The starting design is an antibody Fv that sits against an archaeal FeoA family protein, with VH mainly over the target's strands and VL against a helix.

Target sequence: MRRLHELKPGTKAIVLDVEGNTTLKRKLLGMGLTRGAEVRIVRNAPLKDPMEIEVRRYRLTLRKAEAEKVIVEVRE

Starting design: VH: QVQLQESGPGLVKPSQTLSLTCSFSGFSLSTSVIEVGWIRQPSGKGLEWLAYILGRDYKKYNPSLKSRLTISKDTSKNQVSLKITSVTAADTAVYFCARSNFDRDIYWGQGTLVTVSS VL: DIQMTQSTSSLSASVGDRVTITCRASQRIDEELAWYQQKPGKAVKLLIYYASNLQSGVPSRFSGSGSGTDYTLTISSLQQEDFATYFCQQAFDTPYTFGQGTKLEIK

Predicted structure:
Amino acid sequence: MRRLHELKPGTKAIVLDVEGNTTLKRKLLGMGLTRGAEVRIVRNAPLKDPMEIEVRRYRLTLRKAEAEKVIVEVRE
Amino acid sequence: QVQLQESGPGLVKPSQTLSLTCSFSGFSLSTSVIEVGWIRQPSGKGLEWLAYILGRDYKKYNPSLKSRLTISKDTSKNQVSLKITSVTAADTAVYFCARSNFDRDIYWGQGTLVTVSS
Amino acid sequence: DIQMTQSTSSLSASVGDRVTITCRASQRIDEELAWYQQKPGKAVKLLIYYASNLQSGVPSRFSGSGSGTDYTLTISSLQQEDFATYFCQQAFDTPYTFGQGTKLEIK
Repeated sequence: MRRLHELKPGTKAIVLDVEGNTTLKRKLLGMGLTRGAEVRIVRNAPLKDPMEIEVRRYRLTLRKAEAEKVIVEVRE
Repeated sequence: QVQLQESGPGLVKPSQTLSLTCSFSGFSLSTSVIEVGWIRQPSGKGLEWLAYILGRDYKKYNPSLKSRLTISKDTSKNQVSLKITSVTAADTAVYFCARSNFDRDIYWGQGTLVTVSS
Repeated sequence: DIQMTQSTSSLSASVGDRVTITCRASQRIDEELAWYQQKPGKAVKLLIYYASNLQSGVPSRFSGSGSGTDYTLTISSLQQEDFATYFCQQAFDTPYTFGQGTKLEIK
């Protein structure tokens, strides 16, 4: 398994779990990063923070500290 | 038609390691991203969640037992195993495995009784 | 750990009654709650997932509701086969804890 911040642009993955305190967990789940959700890495900023991902046909931006709490399984 | 069957030793002496196996039919662990968990129920008591394994090797353990628990998956045998070290009478229970598709389509095995006794 | 409390340990009712079983979480669990039915000698059966969704193959007399910390399972017209023990379980955060159970008995 990998964490979301480790993935390169173009990578697809399935969300396995979201870690972190209750506030962060609720934020990430509310953005659509629920268990079983498919995600695709769109791009990283030059310093790898933040990153842009695609979930359910819309794009969102995550800080590295947020993305590292998202546990994923890579699909390709 | 998803079916789960627990297999265990029935009787275990104190201080030994309890080993349990959950065998699956109706789906494949090698091709599925699913949760498999273990739950136990002491006689006349409530249910206690023990551990799960999800996907390739993502694992979580109940903190109250975490140092004694090991969950593992053998995809070639389509099996998930749980080991509990250093057992005491408090570990006497019916042990269930359960399979979940991300909180949906949860199926439980029939359970297997394990008694810890001298 | 999130504590799940079923305040009623046993409940007596007659066939045809409307029965409500409650479950309370020690913190918000955002509808990450399941209801199970357990009968002696039978596999535990999932009734409701995500607080209100009926599992396939479960009779429509079963329904679930609730939000935040307070959840209910309702059986609209009790049948003879519904006498069993009912458990709630939260799936918001590990360990995925269960309520103590409510045994539904014939009056």

Numbering is sequential along each chain, and residues without a VH or VL label belong to the target. VH L54 and VH Y58 lie against L16, while VH F102 covers I14, R35 and G36. VH E35 and VH D103 form salt bridges with the loop residue R35. On the helix, VL D30 pairs with R26, VL D93 pairs with K25, and VL F92 touches both. All structures and binding outcomes here are computational estimates, and none has been measured.

Round 1 tries VL D30N, replacing the aspartate that pairs with R26. Predicted binding goes down, and the starting design remains the incumbent. The variant cannot be placed with confidence, but since asparagine keeps the shape without the charge, the salt bridge probably matters.

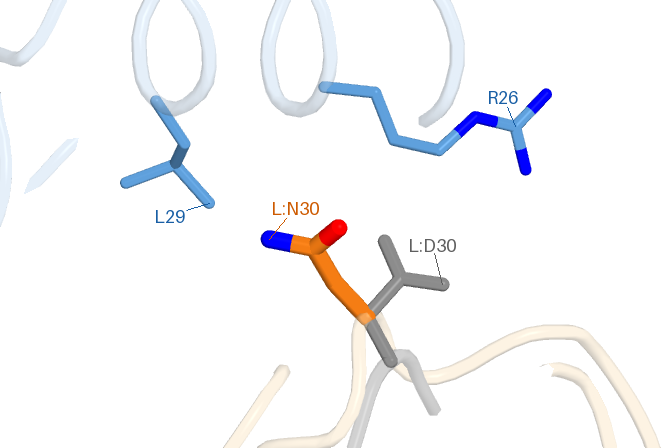
VL D30N near R26 and L29, with the old side chain gray, the new one orange and target residues blue. Only one of the repeated predictions is pictured each time, with dashes for its possible hydrogen bonds; the description keeps to bonds found in a majority of the models.

Round 2 makes VL Y96W, at a tyrosine that only grazes R35. Relative to the incumbent, predicted binding improves, and the mutation is carried forward. The tryptophan rests against R35, its larger ring probably giving the flat, charged end of the arginine more surface to lie on.

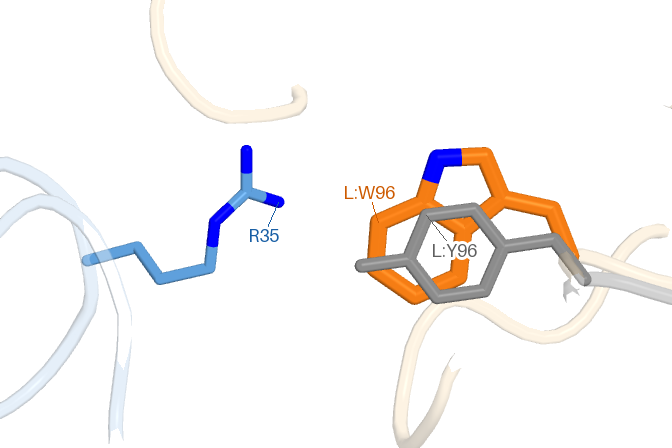
VL Y96W beside target R35.

Round 3 combines VH D103G/VL A91Q. The aspartate pairs with R35, while the alanine has no lasting target contact. Bearing these mutations, the Fv is predicted to bind more strongly, and both are kept. Neither new residue holds a steady contact in this model, so the contacts do not explain the gain, and neither mutation can be credited alone.

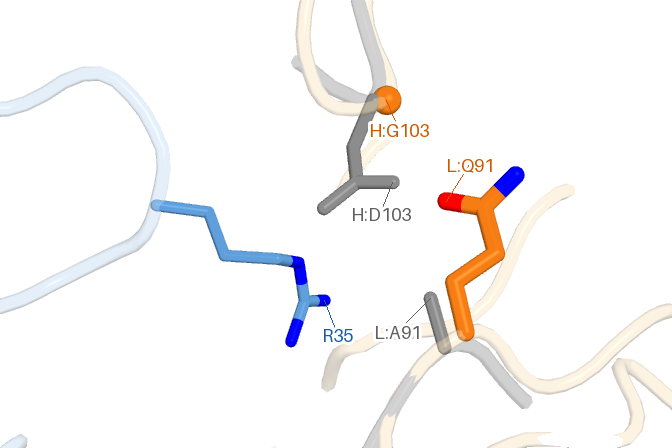
VH D103G/VL A91Q with target R35.

Round 4 tries VH L54I, at the leucine lying against L16. Next to the incumbent, the variant is predicted to bind about equally well, and leucine stays. Isoleucine still meets L16, although VL F92 loses its packing against K25. A nonpolar side chain of the same size seems to serve much the same role.

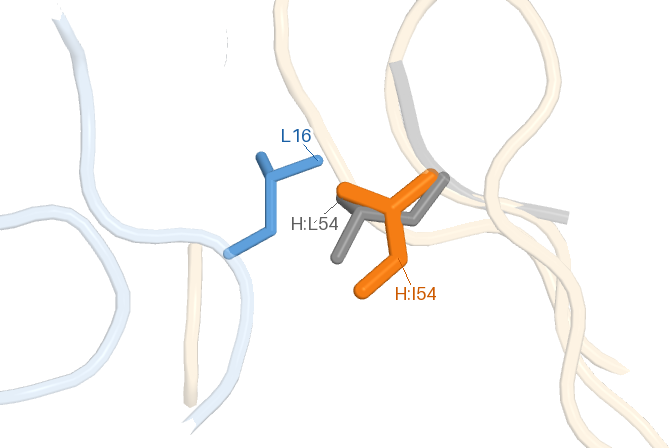
VH L54I beside target L16.

Round 5 changes the same L16 contact with VH L54Y. Modelled engagement of the target wanes sharply. Tyrosine still touches L16, and VL F92 even gains a contact with L29, so no lost contact accounts for the drop. The ring may be too bulky or polar for this spot.

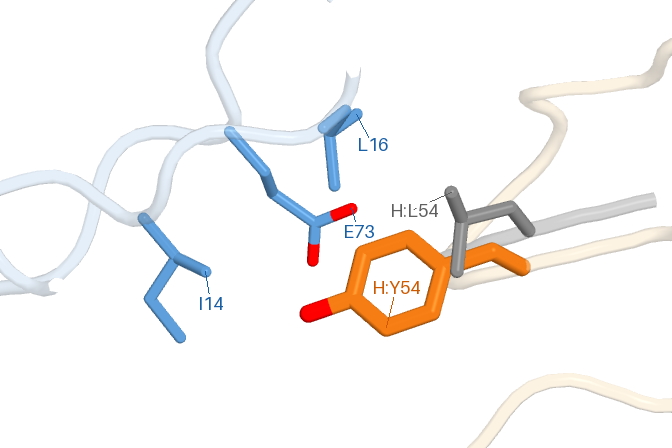
VH L54Y with target I14, L16 and E73.

Round 6 makes VH R56N/F102V. The arginine has a backbone hydrogen bond with E73, and the phenylalanine covers L16, R35 and G36. Predicted binding goes far down. The asparagine merely brushes M1 and L16, and the valine reaches only G36. The Fv shifts, gaining hydrogen bonds to D17 and E19 but taking VH V33 off I14 and VH Y58 off L16. Either mutation could contribute.

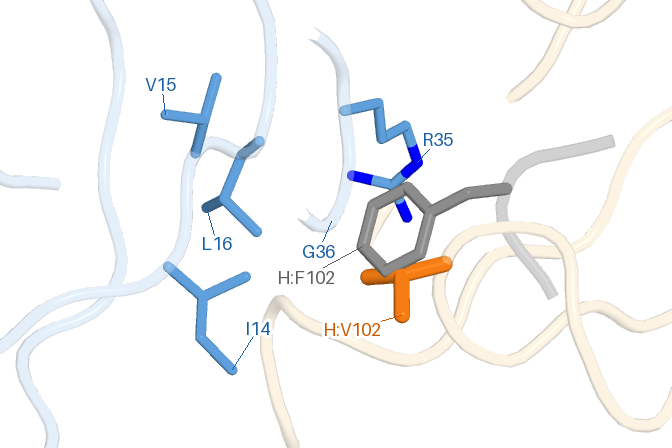
VH F102V with target I14, V15, L16, R35 and G36.

Round 7 tries VH T31E, at a threonine with no regular partner on the target. Relative to the incumbent, computed binding is essentially unchanged, and the mutation is not kept. Glutamate finds no partner either, which suggests that the position lies outside the interface.

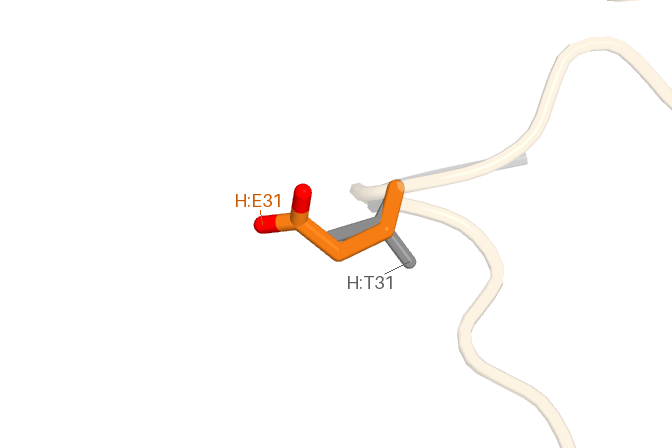
VH T31E, with no target residue close enough to draw.

Round 8 makes VH F102L alone, replacing the ring over L16, R35 and G36. With this mutation, the Fv is expected to bind far less strongly. Leucine retains only L16. New hydrogen bonds form elsewhere, but VH V33 leaves I14, VH Y58 leaves L16, and VH R56 loses its bond with E73. The broad ring probably helps seat the neighbouring loops as well as covering its own patch.

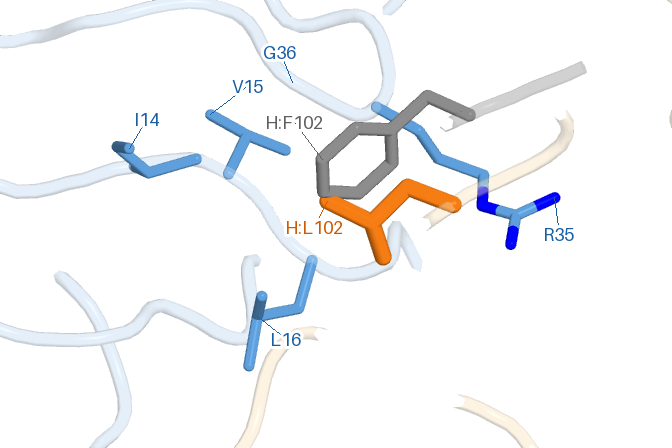
VH F102L with target I14, V15, L16, R35 and G36.

Round 9 replaces the same ring with a small polar side chain, VH F102N. Next to the incumbent, the variant is predicted to bind far worse. No reliable placement emerges, so its contacts are unknown. Asparagine presumably lacks the nonpolar surface needed to span this patch.

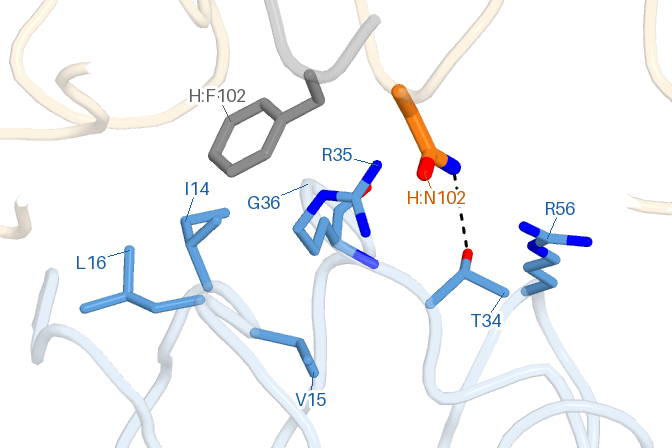
VH F102N among target residues including I14, L16, R35 and G36.

Round 10 tries VH V33A, trimming the valine that leans on I14. Computed engagement falls steeply. Alanine loses that contact and only skims E73. The valine's methyl groups appear to supply a small but important hydrophobic contact.

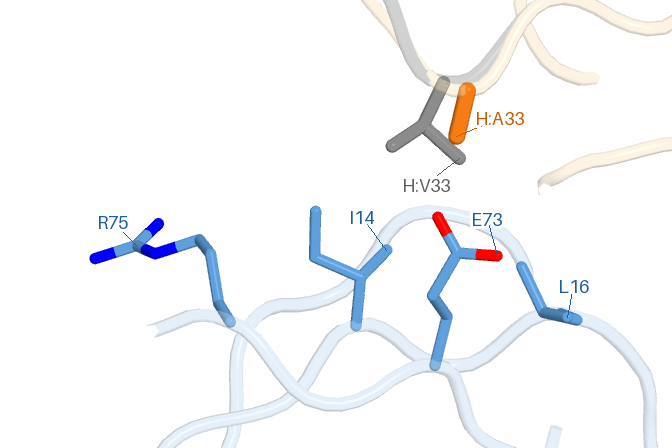
VH V33A with target I14, L16, E73 and R75.

Round 11 combines VH Y58L/F102Y. The original tyrosine lies across M1, L16, D17 and I71 and hydrogen-bonds to D17, while the phenylalanine covers L16, R35 and G36. Predicted binding goes down sharply. The complex is too uncertain to read, and the cost could come from the lost ring at one position, the added hydroxyl at the other, or both.

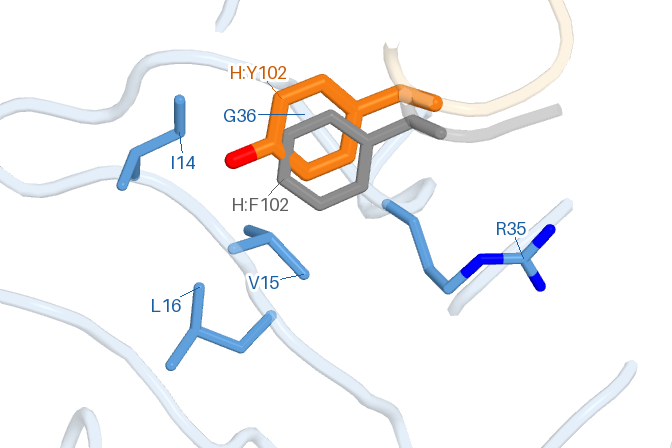
VH F102Y with target I14, V15, L16, R35 and G36.

Round 12 changes those same aromatic contacts with VH Y58H/F102R. Relative to the incumbent, modelled binding deteriorates greatly. Histidine keeps the tyrosine's partners except L16, while arginine touches only G36. Lost cover over L16 and a positive charge near R35 are plausible causes, though the pair does not separate them.

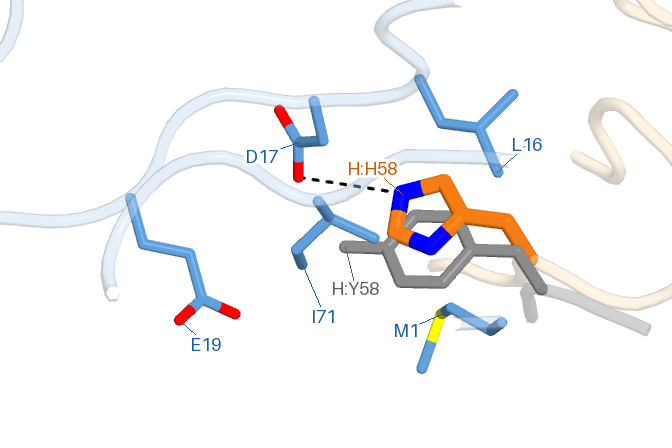
VH Y58H with target M1, L16, D17, E19 and I71.

Round 13 makes VH T31D/Y52R. The threonine has no steady contact, and the tyrosine just reaches D17. Bearing both mutations, the Fv is predicted to bind much less strongly. The aspartate stays unpaired and the arginine forms a salt bridge with D17, but VH K60 switches from D17 to E19 and VH V33 comes off I14. That rearrangement may cost more than the new bridge returns.

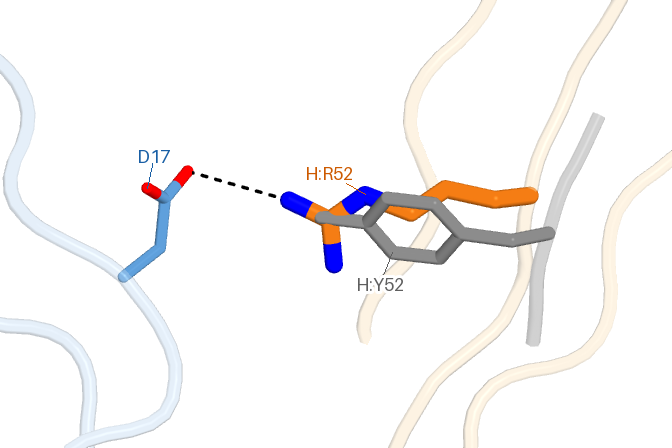
VH Y52R beside target D17.

Round 14 tries VH L54V, shortening the leucine against L16. Next to the incumbent, the variant is predicted to bind better, and valine is carried forward. It keeps the L16 contact, and VL F92 now reaches L29. A smaller side chain may let the Fv settle more comfortably. The L29 contact alone is a weak explanation, since it also appears with tyrosine here.

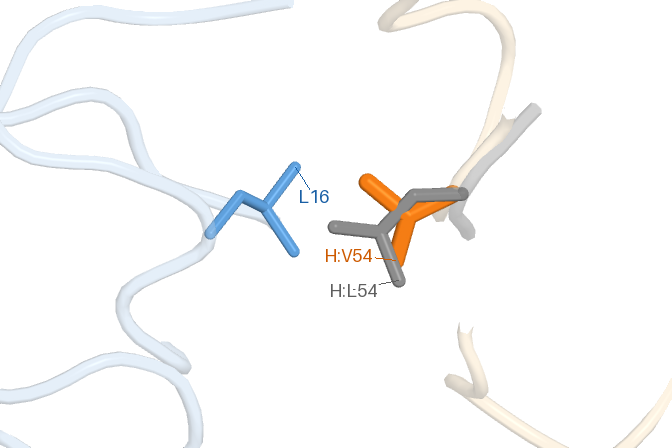
VH L54V beside target L16.

Round 15 makes VH Y52R alone, where the tyrosine now lightly touches L16 and D17. Modelled engagement persists about unchanged, and tyrosine stays. Arginine hydrogen-bonds to the L16 backbone but sits near the like charge of R35, while VH Y58 gains a bond to E19 and VH K60 loses D17. These effects may cancel. The contrast with round 13 could reflect either VH position 31 or VH position 54, as both differ.

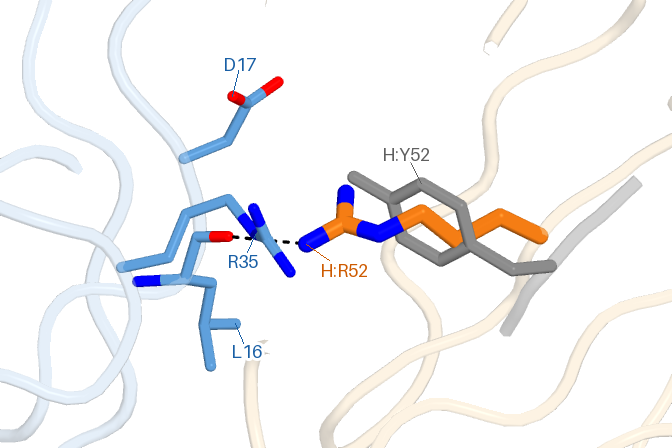
VH Y52R with target L16, D17 and R35.

Round 16 tries VH R56K, at the arginine with a backbone hydrogen bond to E73. Predicted binding stays roughly put, and arginine is retained. Lysine makes the same bond, consistent with an interaction that does not need arginine's particular side chain.

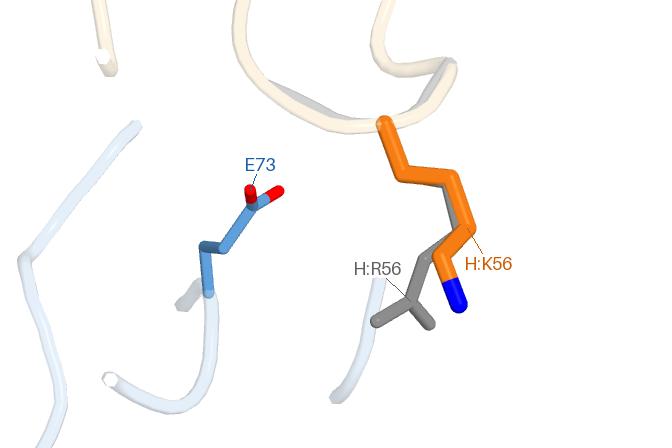
VH R56K beside target E73.

Round 17 combines VH E35L/V54L, replacing the glutamate paired with R35 and restoring leucine against L16. Relative to the incumbent, computed binding deteriorates severely. VH L54 still meets L16, but VH L35 has no stable contact. VL W96 also loses R35, VH K60 loses D17, and VH R56 loses its bond with E73. The reversion undoes an earlier gain, and the missing salt bridge probably adds to the cost.

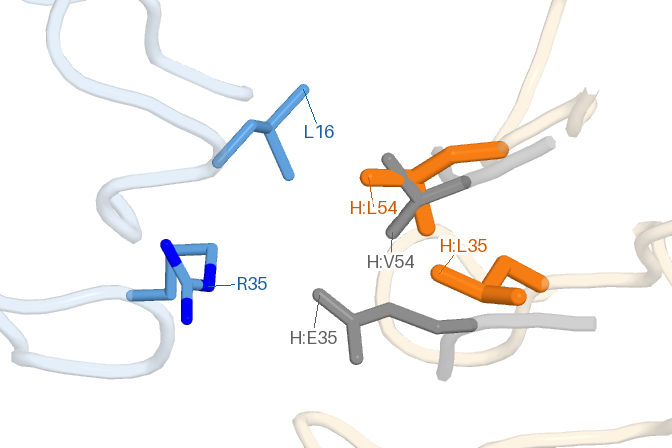
VH E35L/V54L with target L16 and R35.

Round 18 makes VH E35Y/F102Y. The glutamate pairs with R35, and the phenylalanine now spans I14, L16, R35 and G36. Predicted engagement wanes. VH Y35 lies against R35 and hydrogen-bonds to the L16 backbone, while VH Y102 keeps all but L16. Elsewhere, VL W96 leaves R35, VH V33 leaves I14, and VH K60 moves from D17 to E19. Packing may be a poor substitute for the charge pair, but neither mutation is isolated.

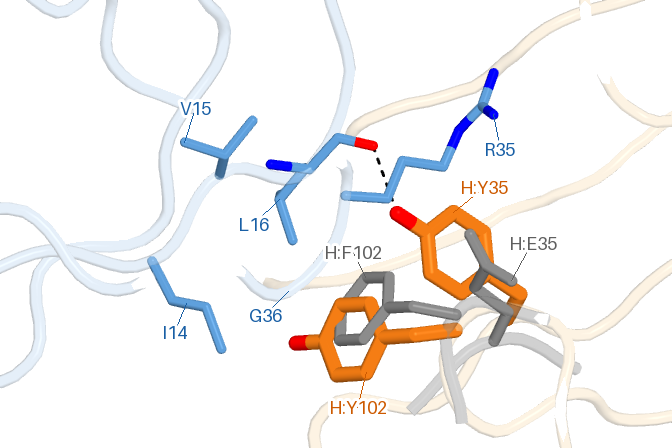
VH E35Y/F102Y with target I14, V15, L16, R35 and G36.

The best design overall is the incumbent from round 14, carrying VH L54V/D103G and VL A91Q/Y96W. It is predicted to bind far better than the start, and its interface is modelled with confidence.

Final design: VH: QVQLQESGPGLVKPSQTLSLTCSFSGFSLSTSVIEVGWIRQPSGKGLEWLAYIVGRDYKKYNPSLKSRLTISKDTSKNQVSLKITSVTAADTAVYFCARSNFGRDIYWGQGTLVTVSS VL: DIQMTQSTSSLSASVGDRVTITCRASQRIDEELAWYQQKPGKAVKLLIYYASNLQSGVPSRFSGSGSGTDYTLTISSLQQEDFATYFCQQQFDTPWTFGQGTKLEIK

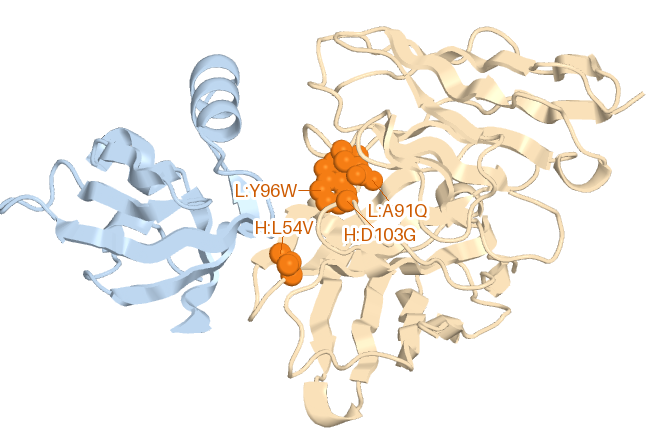
The final complex, with the target pale blue, the binder pale orange and side chains that differ from the start as orange spheres.

The predictions favor a closely fitted nonpolar surface over I14 and L16: valine at VH 33, a compact valine at VH 54, and phenylalanine at VH 102 reaching across to R35 and G36. Alongside, VH Y58 covers M1 and I71 and shares D17 with VH K60, although neither is tested alone.

Around R35, they favor acids and aromatic rings together. In the final model, VH E35 and VL E32 supply salt bridges, VL W96 lies against the arginine, and VL Q91 adds a backbone hydrogen bond, with no acid needed at VH 103. On the helix, the favored arrangement keeps VL D30 opposite R26 and VL D93 opposite K25, with VL F92 against R26 and L29.

VH T31E, VH Y52R and VH R56K are each tolerated singly but bring no predicted gain. The changes to avoid are shrinking VH V33, putting a bulky ring at VH 54, removing the ring at VH 102, and neutralizing VL D30 or, probably, VH E35. A new hydrogen bond or salt bridge is not expected to pay when it comes with lost packing on I14.